The target was a serine/threonine protein kinase from Actinomycetes, and the sequence used here may represent just one of its domains. The binding site lay on a mostly helical surface bordered by loops, and the binder was a nanobody of 114 residues, numbered sequentially along its chain.

Target sequence: MADAACPGCGLALPATPGAPAREGYRSSPECAALLGEVVAFGMAHPVELARWHQTTTDAYLLQHVSADTKPIAMCFALNTLYLVLERGWTGLEGRAAHGHLANTVPRDEWLRFDVPASVGDVTVLEPALASSPEEQAAAVERWGRSVWAAWSHVHDDVRAMTDRQLGGWRP

Starting nanobody: QVQLVESGGGLVQAGGSLRLSCAASGSDYGIVVSGWYRQAPGKQRELVAAILFNGRTKYADSVKGRFTLSRDNAKNTVYLQMNSLKPEDTAVYYCNVFDDGFYWGQGTQVTVSS

Folding the sequences together gives this model.
Amino acid sequence: MADAACPGCGLALPATPGAPAREGYRSSPECAALLGEVVAFGMAHPVELARWHQTTTDAYLLQHVSADTKPIAMCFALNTLYLVLERGWTGLEGRAAHGHLANTVPRDEWLRFDVPASVGDVTVLEPALASSPEEQAAAVERWGRSVWAAWSHVHDDVRAMTDRQLGGWRP
Amino acid sequence: QVQLVESGGGLVQAGGSLRLSCAASGSDYGIVVSGWYRQAPGKQRELVAAILFNGRTKYADSVKGRFTLSRDNAKNTVYLQMNSLKPEDTAVYYCNVFDDGFYWGQGTQVTVSS
């Protein structure tokens, strides 16, 4: 079978005929299947991987944005990459911040940022190839950093927006 | 956003069968992984079975051949058919799904008597 490049992240994998696409994401079925493998492995190893689930969610979303992606979902993915990678927050703390912001920021204030031409060279394949929970954690961090770097044009706006909206709030 | 409703637990004799159901609602983007965990008293919660978006299934070694996970996409429901039940299968069983993050059910008790 011929390889098919993922429309979102560009990852080329052998095509699986008839595999279902994931609605709401600009993702190949093969990339969605790899996300499933990464998530399922993390479910089996929560001590090592629970703190990285948010980064997995963020990196996947930001590499597979479609016209249907809600502004709040994009902003949440960007603000937790910022908080985790630059401010030293855990992914669990980032998820708590999403709950707080969903209750305190009006829905119509969330903005949609422009998607960069390249969303980074590291894809879901790196964590999917990990052979241990420790390797997967490191791969998810590299994946998140690659995606965050690819979105560098929004960094100042995301930092300012996130810091203003939290206003010193911590979980 | 995603809400889970679990059903089907209870008391059963060793060798018997139970079928657990987990119905999901409120998914905006489609569920990537659905599964069942269990937690026995004094033990860590463990993954029992998972079904991925592409239909691939995974099972804990202790349940392979006895438990079958299936999915009805029209109803957004996963089923765990548990056959040849043993006392060591006694636990609270939790439905879990991944959509835009993880969502958990409240848990249903399965008790297997000798």

Nothing was measured at the bench: all structures and all changes in binding were computed.

At the center of the site, a target helix presented Ala32, Ala33, Leu35, Gly36, Glu37, Val39, Ala40, Met43 and Ala44. A loop running from Pro20 to Gly24 flanked it, and His53, Thr57, Lys70 and Arg95 lay around the margins. Each mutant was made from the current lead, the best design up to that point, and compared with it.

## Val32→Phe

The swap Val32→Phe, in CDR1, was predicted to stabilize the complex. Valine had rested against the target's Arg22 and Leu35. Phenylalanine kept both and extended to Ala32 and Gly36, small residues that probably left room for a flat ring to lie against the helix.

Nearby, the binder's Tyr29 and Asn54 picked up the target's Glu23 and Pro20, respectively. The binder's Gly30 gave up a backbone hydrogen bond to Arg22, and its Val33 left Gly36. This mutant became the current lead.

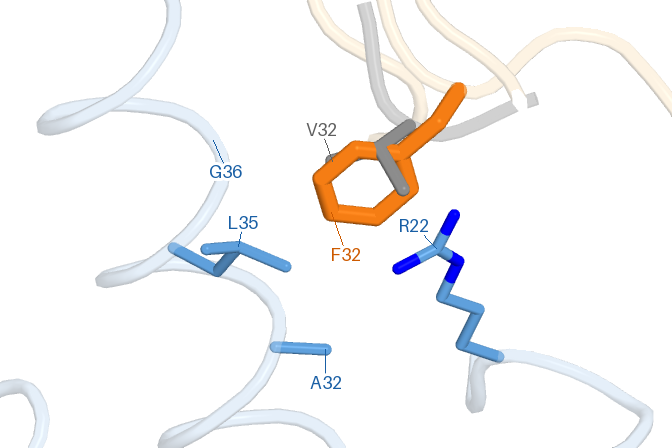
Val32→Phe, with the old side chain in gray, the new one in orange, and the target's Arg22, Ala32, Leu35 and Gly36 in blue. In every panel, a dashed line is a polar contact in that particular model; the text counts only contacts that most of the models share.

## Phe102→Trp

With Phe102→Trp in CDR3, predicted affinity was essentially unchanged. Both rings covered the target's Val39, Met43 and His53. Tryptophan also lay against Arg95 and hydrogen-bonded to it through the binder's main chain. These additions brought no evident benefit, which suggested that the smaller ring already served this patch adequately. Phe102 was retained.

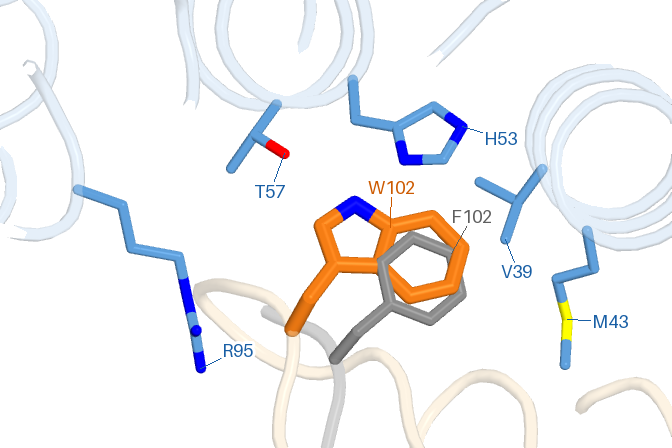
Phe102→Trp beside the target's Val39, Met43, His53, Thr57 and Arg95.

## Lys58→Asn

Lys58→Asn, in CDR2, was computed to be unfavorable. Lysine had formed a salt bridge with the target's Glu37 while lying against Ala40. Asparagine made no lasting contact with the target. Although its amide can donate hydrogen bonds, the side chain was probably too short to cross the gap, and the swap was dropped.

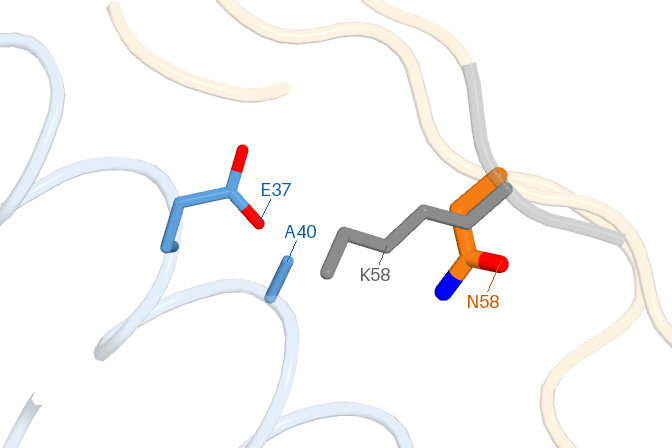
Lys58→Asn with the target's Glu37 and Ala40.

## Val33→Met

The CDR1 mutant Val33→Met scored below the current lead. Valine had sat against the target's Val39 and Met43, whereas methionine kept Val39 but exchanged Met43 for Gly36 and Ala40. The binder's Asp28 drew against Lys70, while its Leu52 and Arg56 no longer packed against Glu37. The longer, more flexible side chain may have crowded the helix and disturbed the seating of CDR2. Valine stayed.

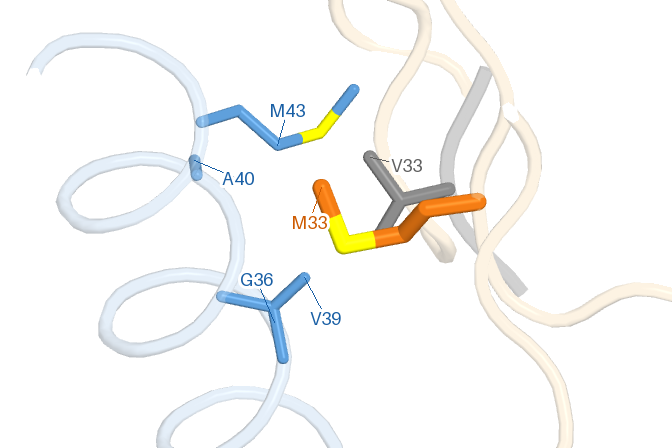
Val33→Met among the target's Gly36, Val39, Ala40 and Met43.

## Phe32→Asp

Predicted affinity was much lower for Phe32→Asp. Aspartate stayed against the target's Arg22 and formed a salt bridge with it, but abandoned the ring's contacts with Ala32, Leu35 and Gly36. The binder's Tyr29 shifted from the target's Glu23 to Tyr25, and its Asn96 met Met43.

A charged group is costly to strip of water, and the new ion pair apparently could not repay the loss of nonpolar cover on the helix. The swap was discarded.

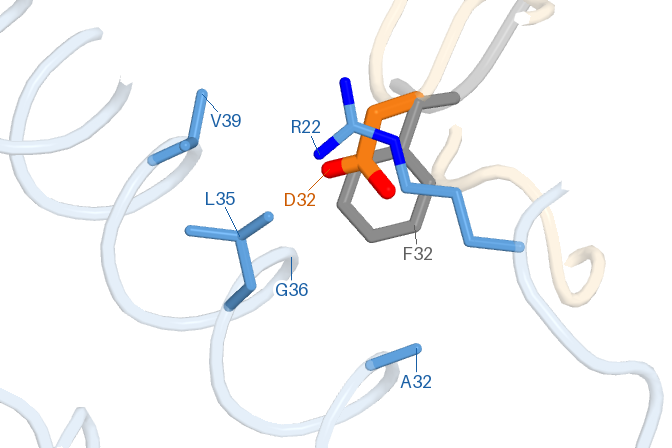
Phe32→Asp near the target's Arg22, Ala32, Leu35, Gly36 and Val39.

## Asp99→Gln

Asp99→Gln, in CDR3, was computed to be roughly neutral. Aspartate had formed a salt bridge with the target's Arg22 in the starting design, but in the current lead only a hydrogen bond from its backbone remained. Glutamine preserved that bond. An interaction made by the main chain need not depend on side-chain charge, which probably explained the tolerance. Asp99 was kept.

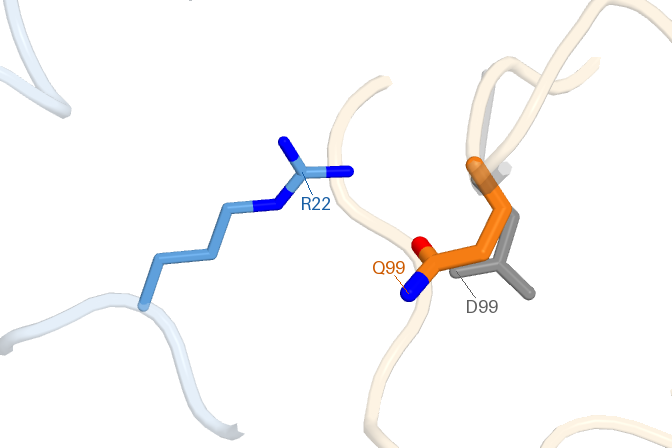
Asp99→Gln next to the target's Arg22.

## Lys58→Tyr

For Lys58→Tyr, predicted affinity was higher. The salt bridge to the target's Glu37 gave way to a hydrogen bond, and tyrosine lay against both Glu37 and Ala40. Taken with the asparagine mutant, this suggested that the position needed reach more than positive charge. A rigid ring tipped with a hydroxyl could supply both nonpolar surface and a donor for the carboxylate. The mutant, carrying Phe32 and Tyr58, took over as the current lead.

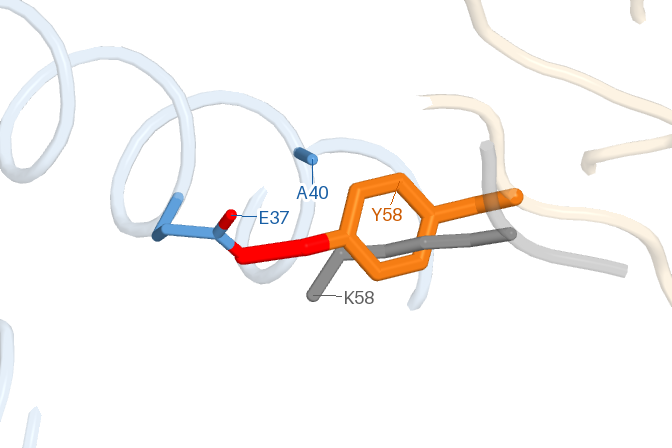
Lys58→Tyr alongside the target's Glu37 and Ala40.

## Leu52→Ala

Leu52→Ala, in CDR2, was predicted to destabilize the complex severely. Leucine had fitted against the target's Gly36 and Glu37, while alanine held no consistent contact. The binder's neighboring Phe53 also lost Ala33, although its Tyr103 gained Arg95. Because glycine has no side chain, the binder must provide the bulk to fill the space above it, and a methyl group probably left a void. Leucine remained.

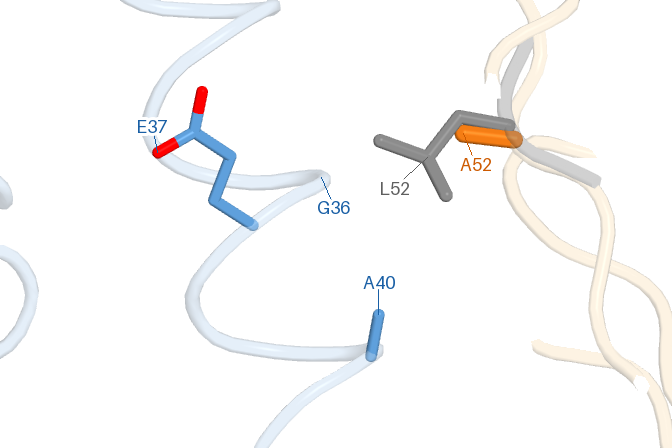
Leu52→Ala facing the target's Gly36, Glu37 and Ala40.

## Asp28→Tyr

The CDR1 swap Asp28→Tyr scored below the current lead. Aspartate had paired with the target's Lys70 in a salt bridge, but tyrosine only grazed that residue. Unlike the ring at binder position 58, this one found little surface to settle on, so the charge pair seemed to have been lost without compensation. The swap was not adopted.

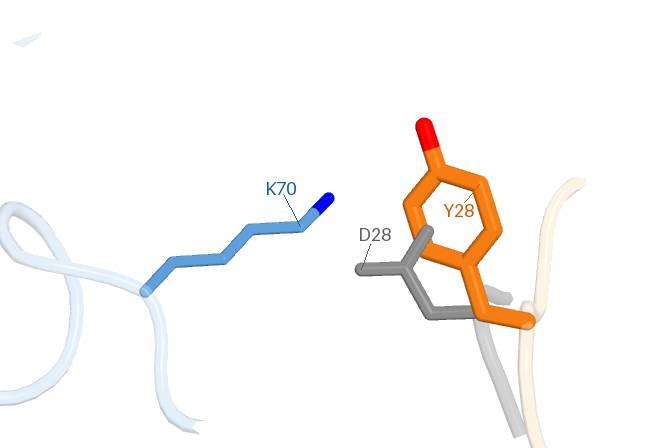
Asp28→Tyr and the target's Lys70.

## Leu52→Phe

Leu52→Phe was computed to be strongly unfavorable. The ring remained on the target's Gly36 but traded Glu37 for Ala40. The binder's Tyr58 lost both its contact with Ala40 and its hydrogen bond to Glu37, and framework Leu47 came away from Ala44. New peripheral contacts with the target's Asp68, Lys70 and Arg95 did not offset these losses.

Phenylalanine appeared to intrude on space that Tyr58 had used. With alanine apparently too small and phenylalanine too bulky, Leu52 was kept.

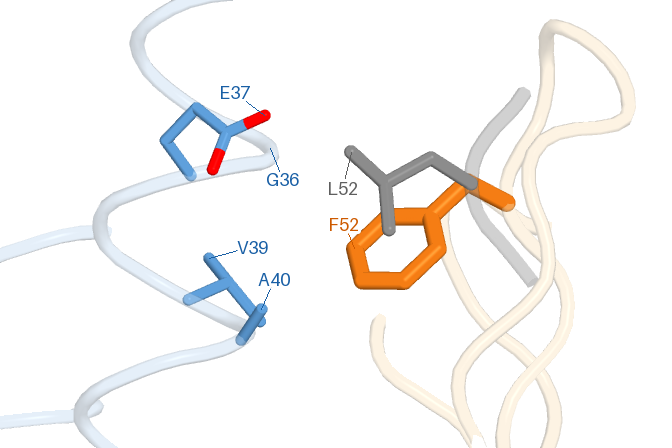
Leu52→Phe against the target's Gly36, Glu37, Val39 and Ala40.

## Asn54→Tyr

Asn54→Tyr, also in CDR2, scored far below the current lead. Asparagine had touched only the target's Pro20. Tyrosine kept that contact, lay against Ala33, and hydrogen-bonded to both the Ala33 backbone and Glu37, while the binder's Leu52 lost its hold on Glu37.

The contacts did not readily explain so large a decline. Asparagine often supports tight turns, so strain in the loop was one possibility. Asn54 stayed in place.

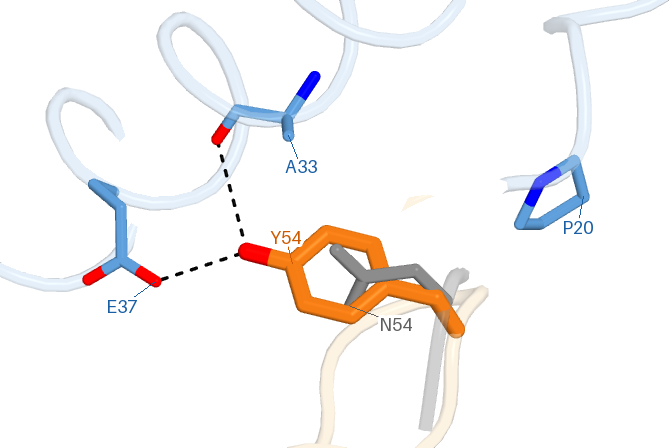
Asn54→Tyr with the target's Pro20, Ala33 and Glu37.

## Phe98→Tyr

Phe98→Tyr, in CDR3, was computed to be favorable. Phenylalanine had lain against the target's Val39 and Thr57. Tyrosine kept the Val39 contact and engaged Thr57 through a hydrogen bond instead, while the binder's Tyr103 lost a hydrogen bond to Arg95. The ring was probably already well placed, so that an added hydroxyl could meet a polar partner with little rearrangement. Tyr98 joined Phe32 and Tyr58 in the current lead.

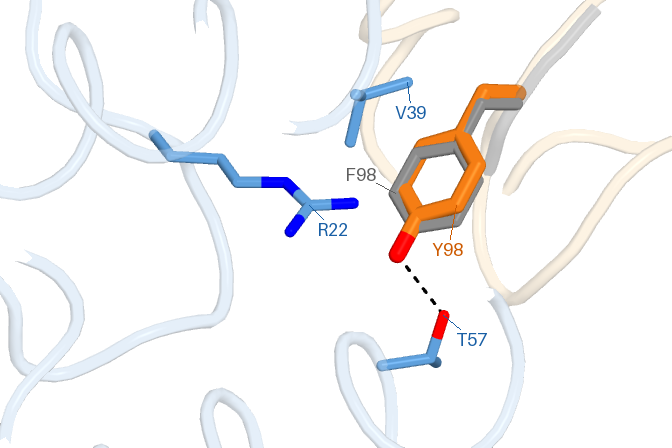
Phe98→Tyr near the target's Arg22, Val39 and Thr57.

## Phe32→Ile

A large destabilization of the complex was predicted for Phe32→Ile. Isoleucine touched the same target residues as phenylalanine: Arg22, Ala32, Leu35 and Gly36. The binder's Tyr29 moved from Glu23 to Tyr25, its Val33 regained Gly36, and its Asp99 recovered the salt bridge to Arg22.

The pattern of contacts alone did not account for the drop. A branched side chain may touch the same neighbors as a flat ring yet fit them less closely. Phe32 was retained.

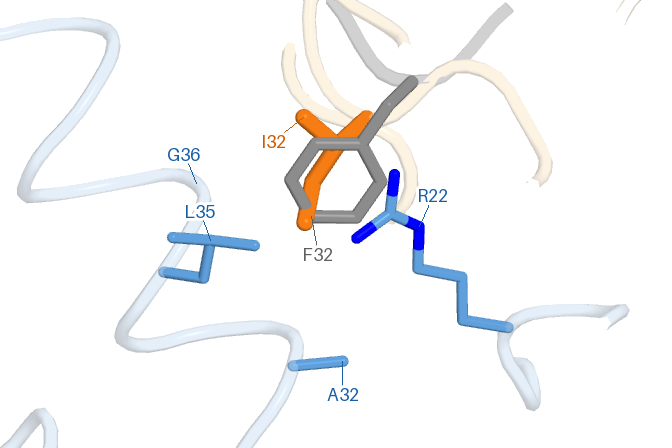
Phe32→Ile amid the target's Arg22, Ala32, Leu35 and Gly36.

## Phe32→Leu

Phe32→Leu also lowered predicted affinity, though less sharply. Leucine reached the target's Arg22, Leu35 and Gly36 but missed Ala32. The binder's Tyr29, Val33 and Asp99 rearranged as they had with isoleucine, and its Asn54 lost Pro20.

Of the residues tried at this position, only phenylalanine was accompanied by contact between the binder's Tyr29 and the target's Glu23. The ring may therefore have helped to position CDR1 as well as to cover the helix, and it was kept.

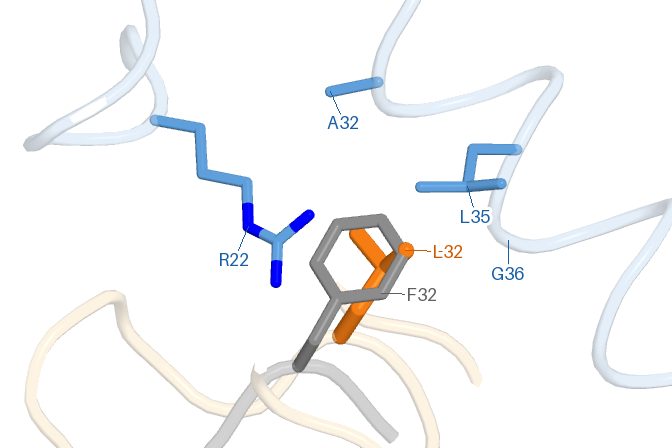
Phe32→Leu with the target's Arg22, Ala32, Leu35 and Gly36.

## Phe53→Leu

The CDR2 mutant Phe53→Leu scored about level with the current lead. Phenylalanine had spanned the target's Pro20, Ala32 and Ala33, whereas leucine held Pro20 and turned toward Arg22. This edge of the site seemed to accept either nonpolar side chain, perhaps because the loop offered an alternative resting place. The lead was unchanged.

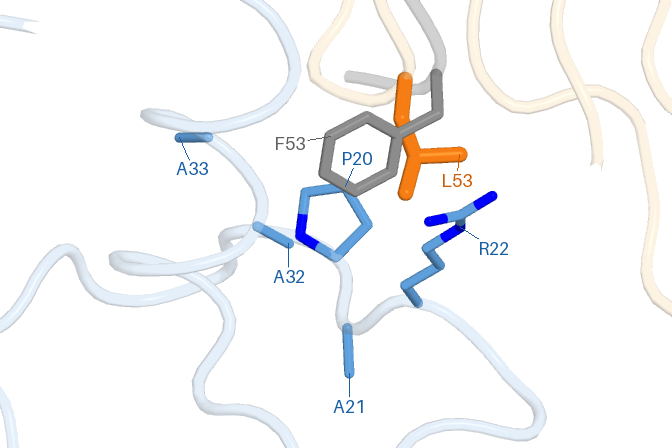
Phe53→Leu beside the target's Pro20, Ala21, Arg22, Ala32 and Ala33.

## Arg56→Lys

Arg56→Lys, in CDR2, made no appreciable difference to predicted affinity. Like arginine, lysine lay along the target's Glu37 and formed a salt bridge with it, although the binder's Leu52 slipped off that residue. Either long, positively charged side chain appeared able to serve here, and Arg56 was left as it was.

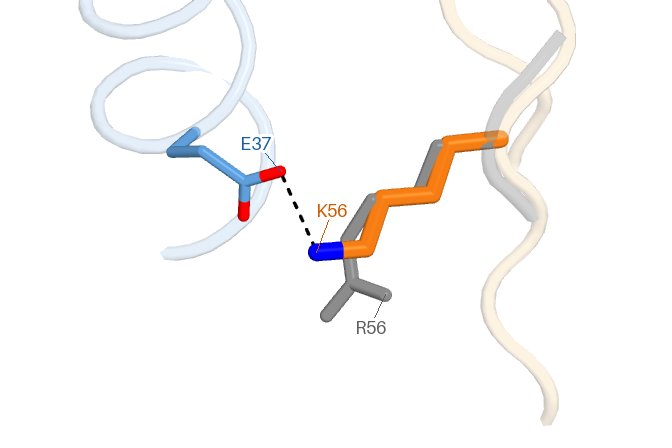
Arg56→Lys opposite the target's Glu37.

## The final design and what the target favored

The best design overall was Val32→Phe/Lys58→Tyr/Phe98→Tyr. It scored far above the starting nanobody, and its interface was predicted with confidence.

Final nanobody: QVQLVESGGGLVQAGGSLRLSCAASGSDYGIFVSGWYRQAPGKQRELVAAILFNGRTYYADSVKGRFTLSRDNAKNTVYLQMNSLKPEDTAVYYCNVYDDGFYWGQGTQVTVSS

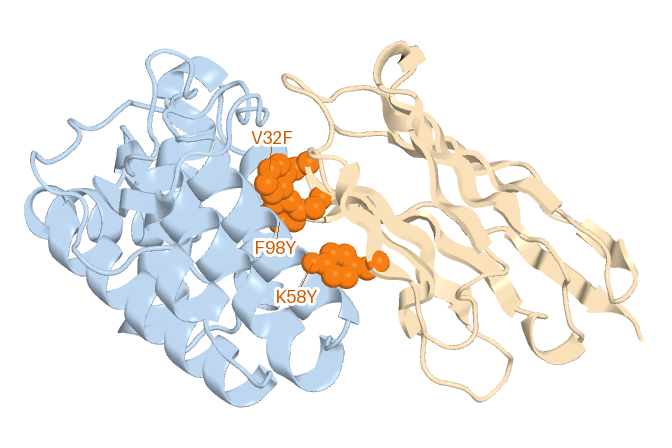
The whole final complex, with the target in pale blue, the binder in pale orange, and the side chains of Val32→Phe/Lys58→Tyr/Phe98→Tyr as orange spheres.

The predictions favored nonpolar side chains closely matched to the target's central helix. On the binder, this meant an aromatic ring at position 32 over Leu35 and Gly36, a compact valine at 33 against Val39 and Met43, and a medium-sized leucine at 52 over Gly36. Framework Tyr37 and Leu47 covered the Met43 end of the helix but were never varied.

Around that core, the predictions favored polar groups that reached a partner: the binder's Tyr58 and a basic residue at 56 for the target's Glu37, Tyr98 for Thr57, and Asp28 for Lys70. Binder positions 53, 99 and 102 each tolerated the one alternative tried.

The changes to avoid, by the same predictions, were an aliphatic or acidic residue at binder position 32, shrinking or enlarging Leu52, lengthening Val33, a short side chain at 58, and tyrosine at 28 or 54. Extra hydrogen bonds and salt bridges did not by themselves raise predicted affinity, and they seemed most useful when the fit along the helix was preserved.